The target is a chemoreceptor zinc-binding domain-containing protein from Pseudomonadota. Its site is a helical surface of charged and nonpolar side chains, and the binder is a nanobody.

Target sequence: MSGLSTSAMDKRPFKGKGGSEGMSQWVLEWQHRNARALERVVRDMEAVAQESKRMPGSQWYLYLHSRKDTGQRFLMWRSYGARKHVHVSWDRMKAMLERMDASAREHYEEVNLMAQLLNAKEKAARTALNLANALLEGSEE

Starting nanobody: QLQLVESGGGLVQAGGSMRLSCAASRNIAFGETGWHRQAPGKQRELVAKIVLFSIDYADSVKGRFTISRDNTKNTVYLQMNSLKVEDTAVYYCAAFLFTSGKTYWGQGTQVTVSS

Co-folded model of the target and the binder:
């Protein structure tokens, strides 16, 4: 589980608002760290979505959705269809997976856990980035 | 529930190249897989890993070793170039499965680099 390191933040001396460039530097470093984390997660999400489409005999694939209002990115299951592809909830997939052999079911469960983790990481990094940006915009006023 | 079988090890001259293979009994594209090594009298150390589609290398092998994966064959490779005597070790393939929470290991393959 590669992710955020807390060691550098713990070593930094605290500086009050009287040192405006010191505070901005701490927030800028936080912003930078989370922007990089978000980029990495989205890259992983894109790769997972693409690889899920190359699985032989697959009835389902992961689609990387983007919410227009927030920019949030998240992986969701879709089924291949003759006329169009449709979203499938994980609960519905689990019911259909009970008819498959154990090896296939374990495979989809593994992929779904990884997708859930990536979705959680994206939300955490995006939220932190948005908060960092808000702090930086407020300090310039 | 996951079997890993390494192959490709052996004896090689310093400066030479060698490719290790690790065949997995199931799809490993969506998890963590990698190579570790253990030299005589030393602790097992990470050499290279793929986590989803991100790759990481130990500092001692950067620029010389390349990890790759062929998902159609459930196989992970380690291309080792510019080999040094200190690369001599037993090389182990490893994979982590989220559903079990366990790391699975192969039996290891010996790589010996002669001067």
């Amino acid at each position: 589980m590669s992710g955020l390191s807390t060691s550098a933040m713990d070593k930094r001396p605290f500086k009050g608002k009287g040192g405006s460039e010191g505070m901005s530097q701490w927030v800028l470093e936080w912003q930078h760290r989370n922007a990089r984390a978000l980029e990495r997660v989205v890259r992983d999400m894109e790769a997972v979505a693409q690889e899920s489409k190359r699985m032989p005999g697959s009835q389902w694939y992961l689609y990387l959705h983007s919410r227009k209002d927030t920019g949030q990115r998240f992986l969701m299951w879709r089924s291949y269809g003759a006329r169009k592809h449709v979203h499938v909830s994980w609960d519905r997939m689990k019911a259909m997976l009970e008819r498959m052999d154990a090896s296939a079911r374990e495979h989809y469960e593994e992929v779904n856990l990884m997708a859930q983790l990536l979705n959680a990481k994206e939300k955490a990094a995006r939220t932190a980035l948005n908060l960092a940006n808000a702090l930086l915009e407020g300090s310039e006023e | 529930q996951l079997q890993l079988v390494e192959s490709g090890g052996g004896l090689v001259q310093a400066g030479g190249s060698m490719r290790l293979s690790c065949a997995a009994s199931r799809n490993i594209a969506f998890g963590e897989t990698g190579w570790h090594r253990q030299a005589p009298g030393k602790q097992r150390e990470l050499v290279a890993k793929i986590v989803l589609f991100s790759i990481d290398y130990a500092d001692s092998v950067k620029g010389r070793f390349t990890i790759s994966r062929d998902n159609t064959k459930n196989t992970v490779y380690l291309q080792m170039n510019s080999l040094k005597v200190e690369d001599t070790a037993v090389y182990y393939c490893a994979a982590f499965l989220f559903t079990s929470g366990k790391t699975y290991w192969g039996q290891g393959t010996q790589v010996t680099v002669s001067s």

Residues are numbered sequentially along each chain, without an antibody numbering scheme. All structures and binding changes here come from computation rather than measurement. Each variant is built on the running best and compared with it.

What happens with L52V and S54Y in the binder's CDR2, where L52 rests against target D44, V48, M114 and L118, and S54 grazes D44? Predicted affinity is about the same, so neither swap is kept. V52 meets target A47, V48 and E51, while Y54 finds no lasting partner. Binder F53 shifts from A47 and E51 to D44 and M114, perhaps compensating for the shorter valine.

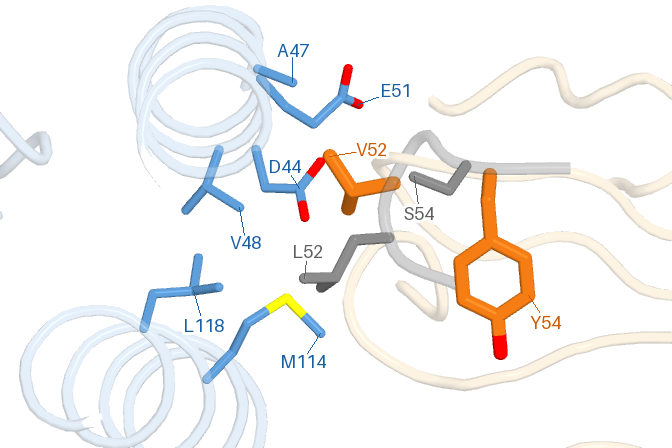
L52V and S54Y near target D44, V48, E51 and M114, with old side chains gray, new ones orange and target residues blue. In every panel, a dashed line is a polar contact in that particular model; the description keeps to bonds found in a majority of the models.

What about L52A at that same position, together with F98D in CDR3, where F98 lies against target E110, L113 and M114? The result is a large predicted loss. The model cannot place this variant reliably, so there are no contacts to interpret. Both swaps remove nonpolar surface, and aspartate may also repel E110.

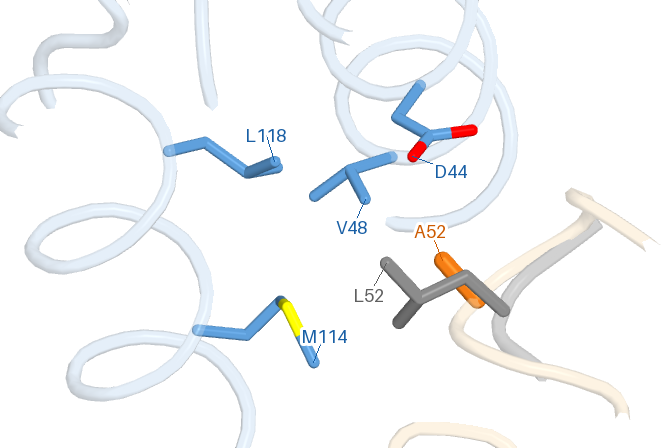
L52A with target D44, V48, M114 and L118.

Binder F30, in CDR1, spans target V48, E51, S52, M55, H107, V111 and M114, while F53 covers A47, V48 and E51. How do F30I and F53T fare? Predicted affinity increases greatly, making this the running best. I30 touches a compact patch of V48, E51, V111 and M114. T53 hydrogen-bonds to target D44, including through backbone, and binder N27 gains a hydrogen bond to H107, though L52 leaves L118. Better fit and new polar bonds may both contribute.

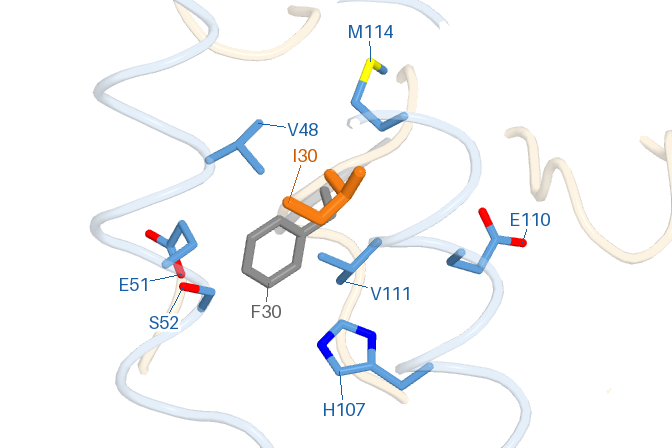
F30I among target V48, E51, H107, V111 and M114.

What does L97Y do in CDR3, where the leucine leans on target E110? It is predicted to impair binding and is dropped. Tyrosine only brushes target E106 and E110, and binder N27 loses its hydrogen bond to H107. The rigid ring probably cannot settle where leucine does.

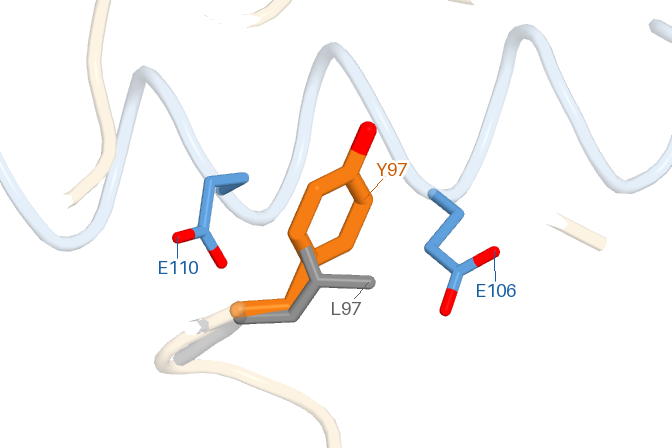
L97Y beside target E106 and E110.

Binder R26 forms a salt bridge with target E106. Does R26K make a difference? Predicted binding holds about level, and arginine stays. Lysine makes the same bridge, and binder T99 picks up contact with E106. Either positive side chain seems able to pair with this glutamate.

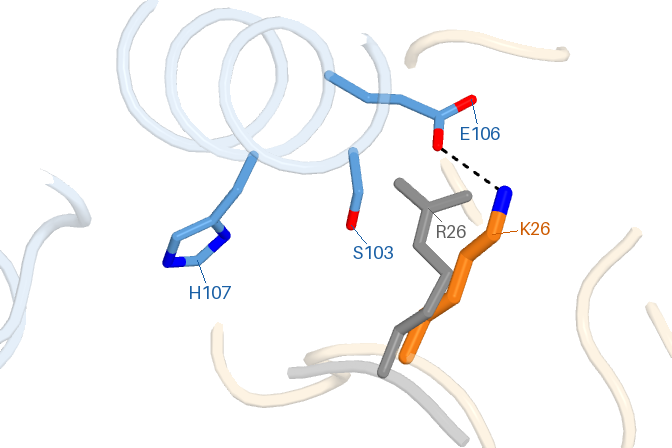
R26K with target S103, E106 and H107.

And if R26K, facing E106, comes with S54F, replacing the serine that skims target D44? The pair is predicted to destabilize the complex. K26 keeps the bridge, and F54 reaches target R40. Since R26K alone changes little, S54F is the likelier cause, though the contacts do not show why. The earlier variant with tyrosine here has no predicted penalty, so ring size alone is a poor explanation.

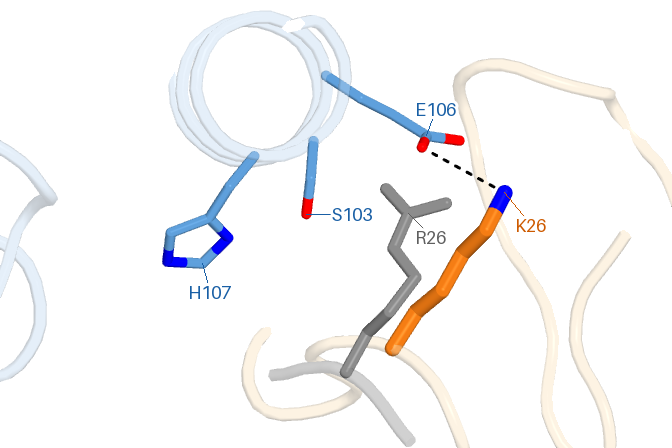
R26K near target S103, E106 and H107.

In the running best, L52 touches target D44, V48 and M114, while F98 contacts E110 and M114 and has a backbone hydrogen bond with E110. What follows from L52F and F98K? Predicted affinity decreases sharply. F52 sits on D44, A47 and V48, K98 retains only the backbone bond, and neither reaches M114. Binder R26 gains a hydrogen bond to the backbone of target S103, but N27 loses its bond to H107 and T53 its backbone bond with D44. Reduced nonpolar cover over M114 is a plausible cost, although neither swap can be blamed alone.

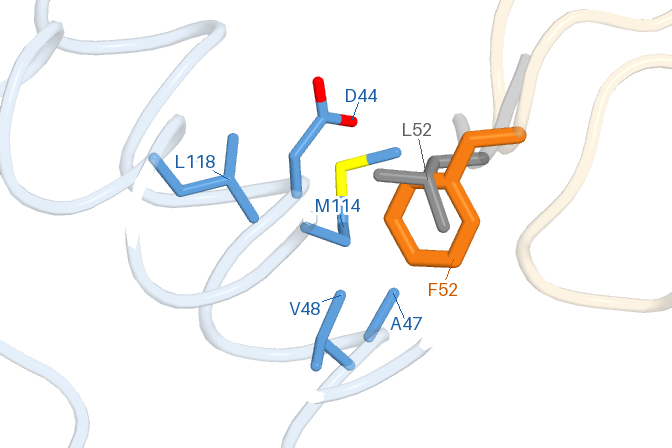
L52F with target D44, A47, V48, M114 and L118.

Binder I30 nestles against target V48, E51, V111 and M114. What if I30F restores the starting residue while T53 remains? This brings a predicted loss, so isoleucine stays. The ring extends to target S52, M55 and H107 but leaves M114, and binder N27 loses its hydrogen bond. Contacts gained with target L118 and R43 do not make up the difference. Isoleucine thus contributes in its own right, probably by fitting the nonpolar patch without disturbing its neighbors.

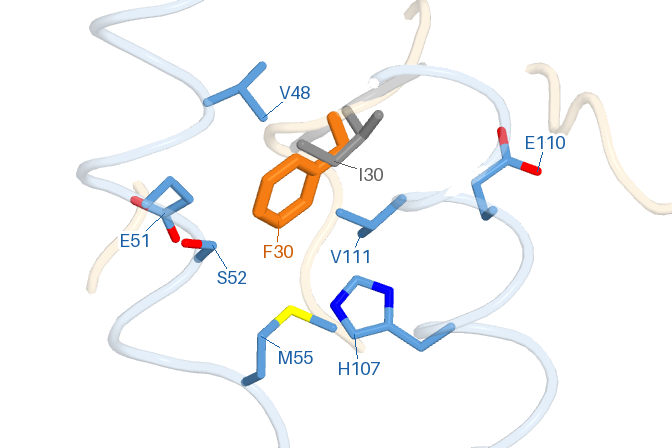
I30F among target V48, E51, S52, M55, H107 and V111.

How does the binder respond to F98T alone, replacing the ring that lies on target E110 and M114? The swap is predicted to impair binding. Threonine keeps the backbone bond and adds another hydrogen bond to E110, but no longer touches M114. Binder L97 also loses E110, while L52 regains L118. An extra polar bond apparently cannot repay the lost nonpolar packing.

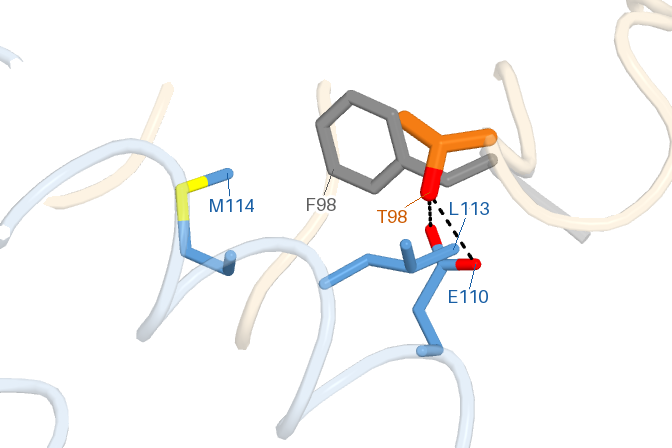
F98T beside target E110, L113 and M114.

Binder A29 touches target E51, and L52 sits over D44, V48 and M114. What comes of A29R with L52Y? They are predicted to destabilize the complex severely. No dependable bound structure emerges, leaving the cause uncertain. Both swaps add bulk, so crowding could outweigh any attraction between arginine and E51.

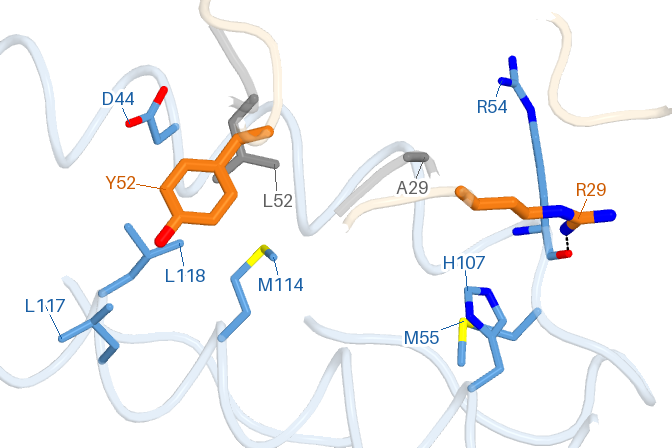
L52Y and A29R with target D44, R54, M55, H107, M114 and L118.

Next to F98 and its contacts with target E110 and M114, binder T99 touches E109 and hydrogen-bonds to E110. Where do F98I and T99S lead? Predicted affinity barely moves, and the running best stands. I98 contacts E110, L113 and M114, while S99 keeps the hydrogen bonds but loses E109. Binder I30 also reaches E110. The swaps may each be neutral, or their effects may cancel.

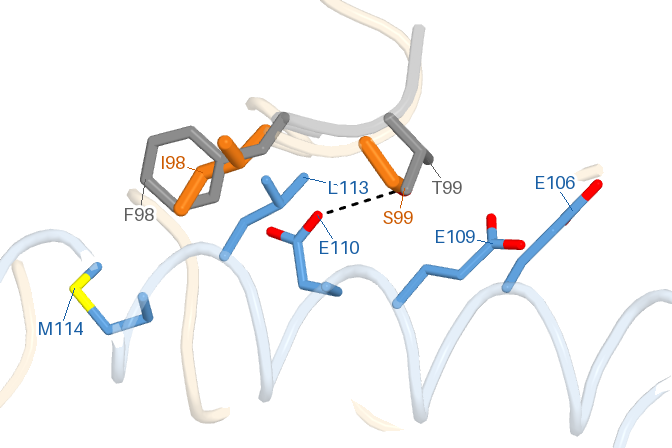
F98I and T99S near target E109, E110, L113 and M114.

What about F98L by itself, at the same spot over E110 and M114? It is predicted to improve binding and joins the running best. Leucine preserves the backbone bond and both contacts, and adds target L113. A flexible nonpolar side chain may follow this helical surface more closely than a flat ring.

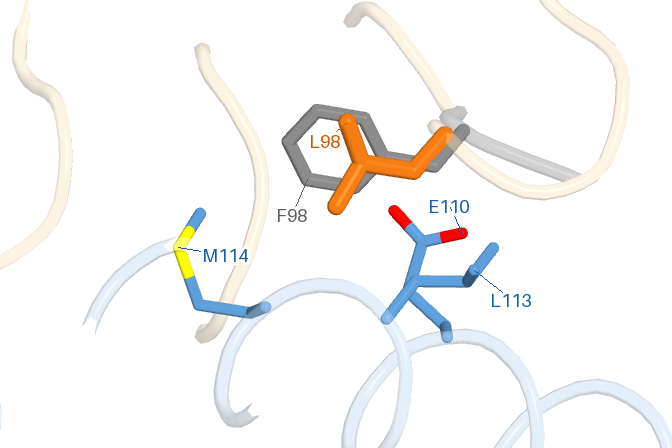
F98L with target E110, L113 and M114.

Binder S100, further along CDR3, has no consistent contact with the target. Does S100T matter? Predicted binding is essentially unchanged, so serine remains. Threonine finds no steady partner either, which probably leaves its extra methyl group with little to do.

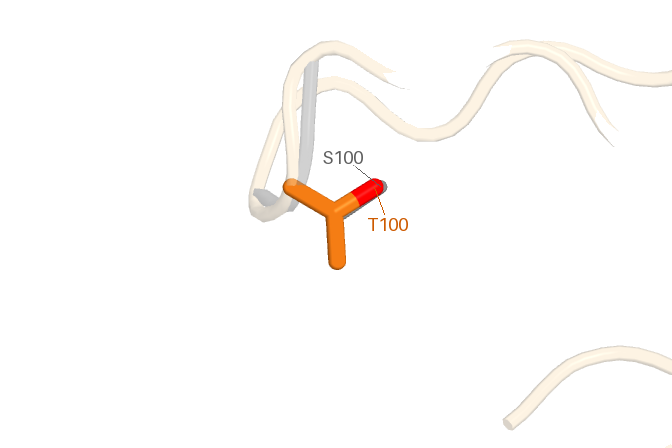
S100T, with no target residue near enough to draw.

Binder L98 now lies against target E110, L113 and M114, and T99 against E109, E110 and L113. What is the effect of L98F with T99S? Predicted affinity decreases, and both swaps are set aside. F98 touches the same residues as leucine, while S99 keeps its bonds to E110 but loses E109 and L113. Undoing F98L could account for the result, with shape mattering more than simply reaching L113. The serine's share is unresolved.

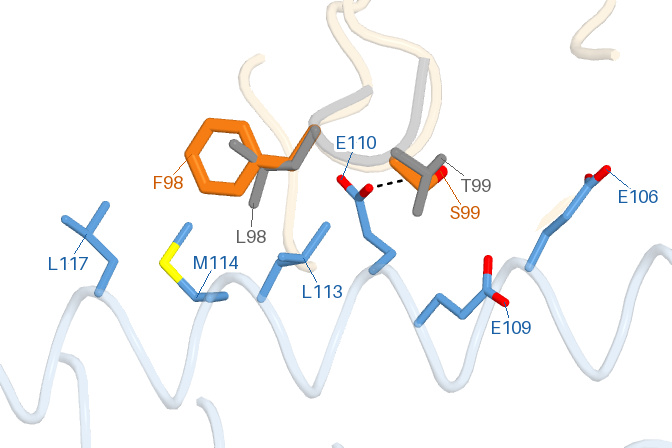
L98F and T99S beside target E109, E110, L113 and M114.

Binder R26 lies along target E106 and forms a salt bridge with it, while L97 rests on E110. How do R26M and L97K work out? Together they give a predicted gain and are carried forward. M26 stays against E106 without a charge, and K97 forms salt bridges with both E106 and E110, although binder T99 loses its hydrogen bonds to E110. Placing a positive charge between the glutamates plausibly helps, but neither swap is tested alone.

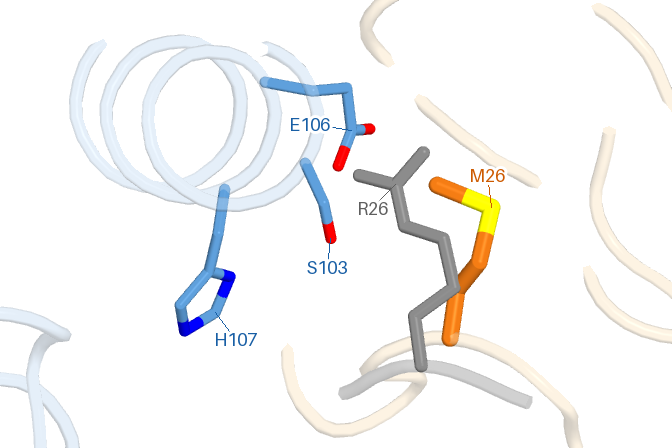
R26M with target S103, E106 and H107.

That variant is the best overall. It carries R26M, F30I, F53T, L97K and F98L, has a confidently modelled interface, and shows a large predicted gain over the start.

Final nanobody: QLQLVESGGGLVQAGGSMRLSCAASMNIAIGETGWHRQAPGKQRELVAKIVLTSIDYADSVKGRFTISRDNTKNTVYLQMNSLKVEDTAVYYCAAFKLTSGKTYWGQGTQVTVSS

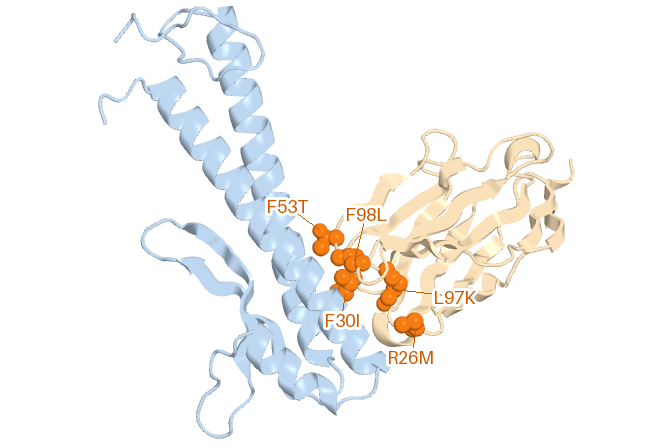
The final complex, with the target pale blue, the binder pale orange and side chains that differ from the start as orange spheres.

Against this target, the predictions favor medium-sized aliphatic side chains over the nonpolar patch of V48, V111, L113 and M114. Binder I30, L52 and L98 all converge on M114, and single swaps at positions 30 and 98 favor isoleucine and leucine, respectively, over phenylalanine. The case for leucine at 52 is less direct, since it only changes alongside another residue.

Around that core, the favored design supplies polar partners. Binder T53 hydrogen-bonds to target D44, N27 to H107, framework N71 to E51 and R54, and T99 to E106. Lysine at binder position 97 pairs with the acidic E106 and E110, and in its company an uncharged methionine serves at 26. Serine and threonine do about equally well at 100.

The predictions argue against the aromatic rings tried at 30, 97 and 98, probably against phenylalanine at 54, and against trading nonpolar packing at 98 for a polar group. Charge at 98, and alanine or a ring at 52, also call for caution, as each appears in a paired swap with a large predicted loss.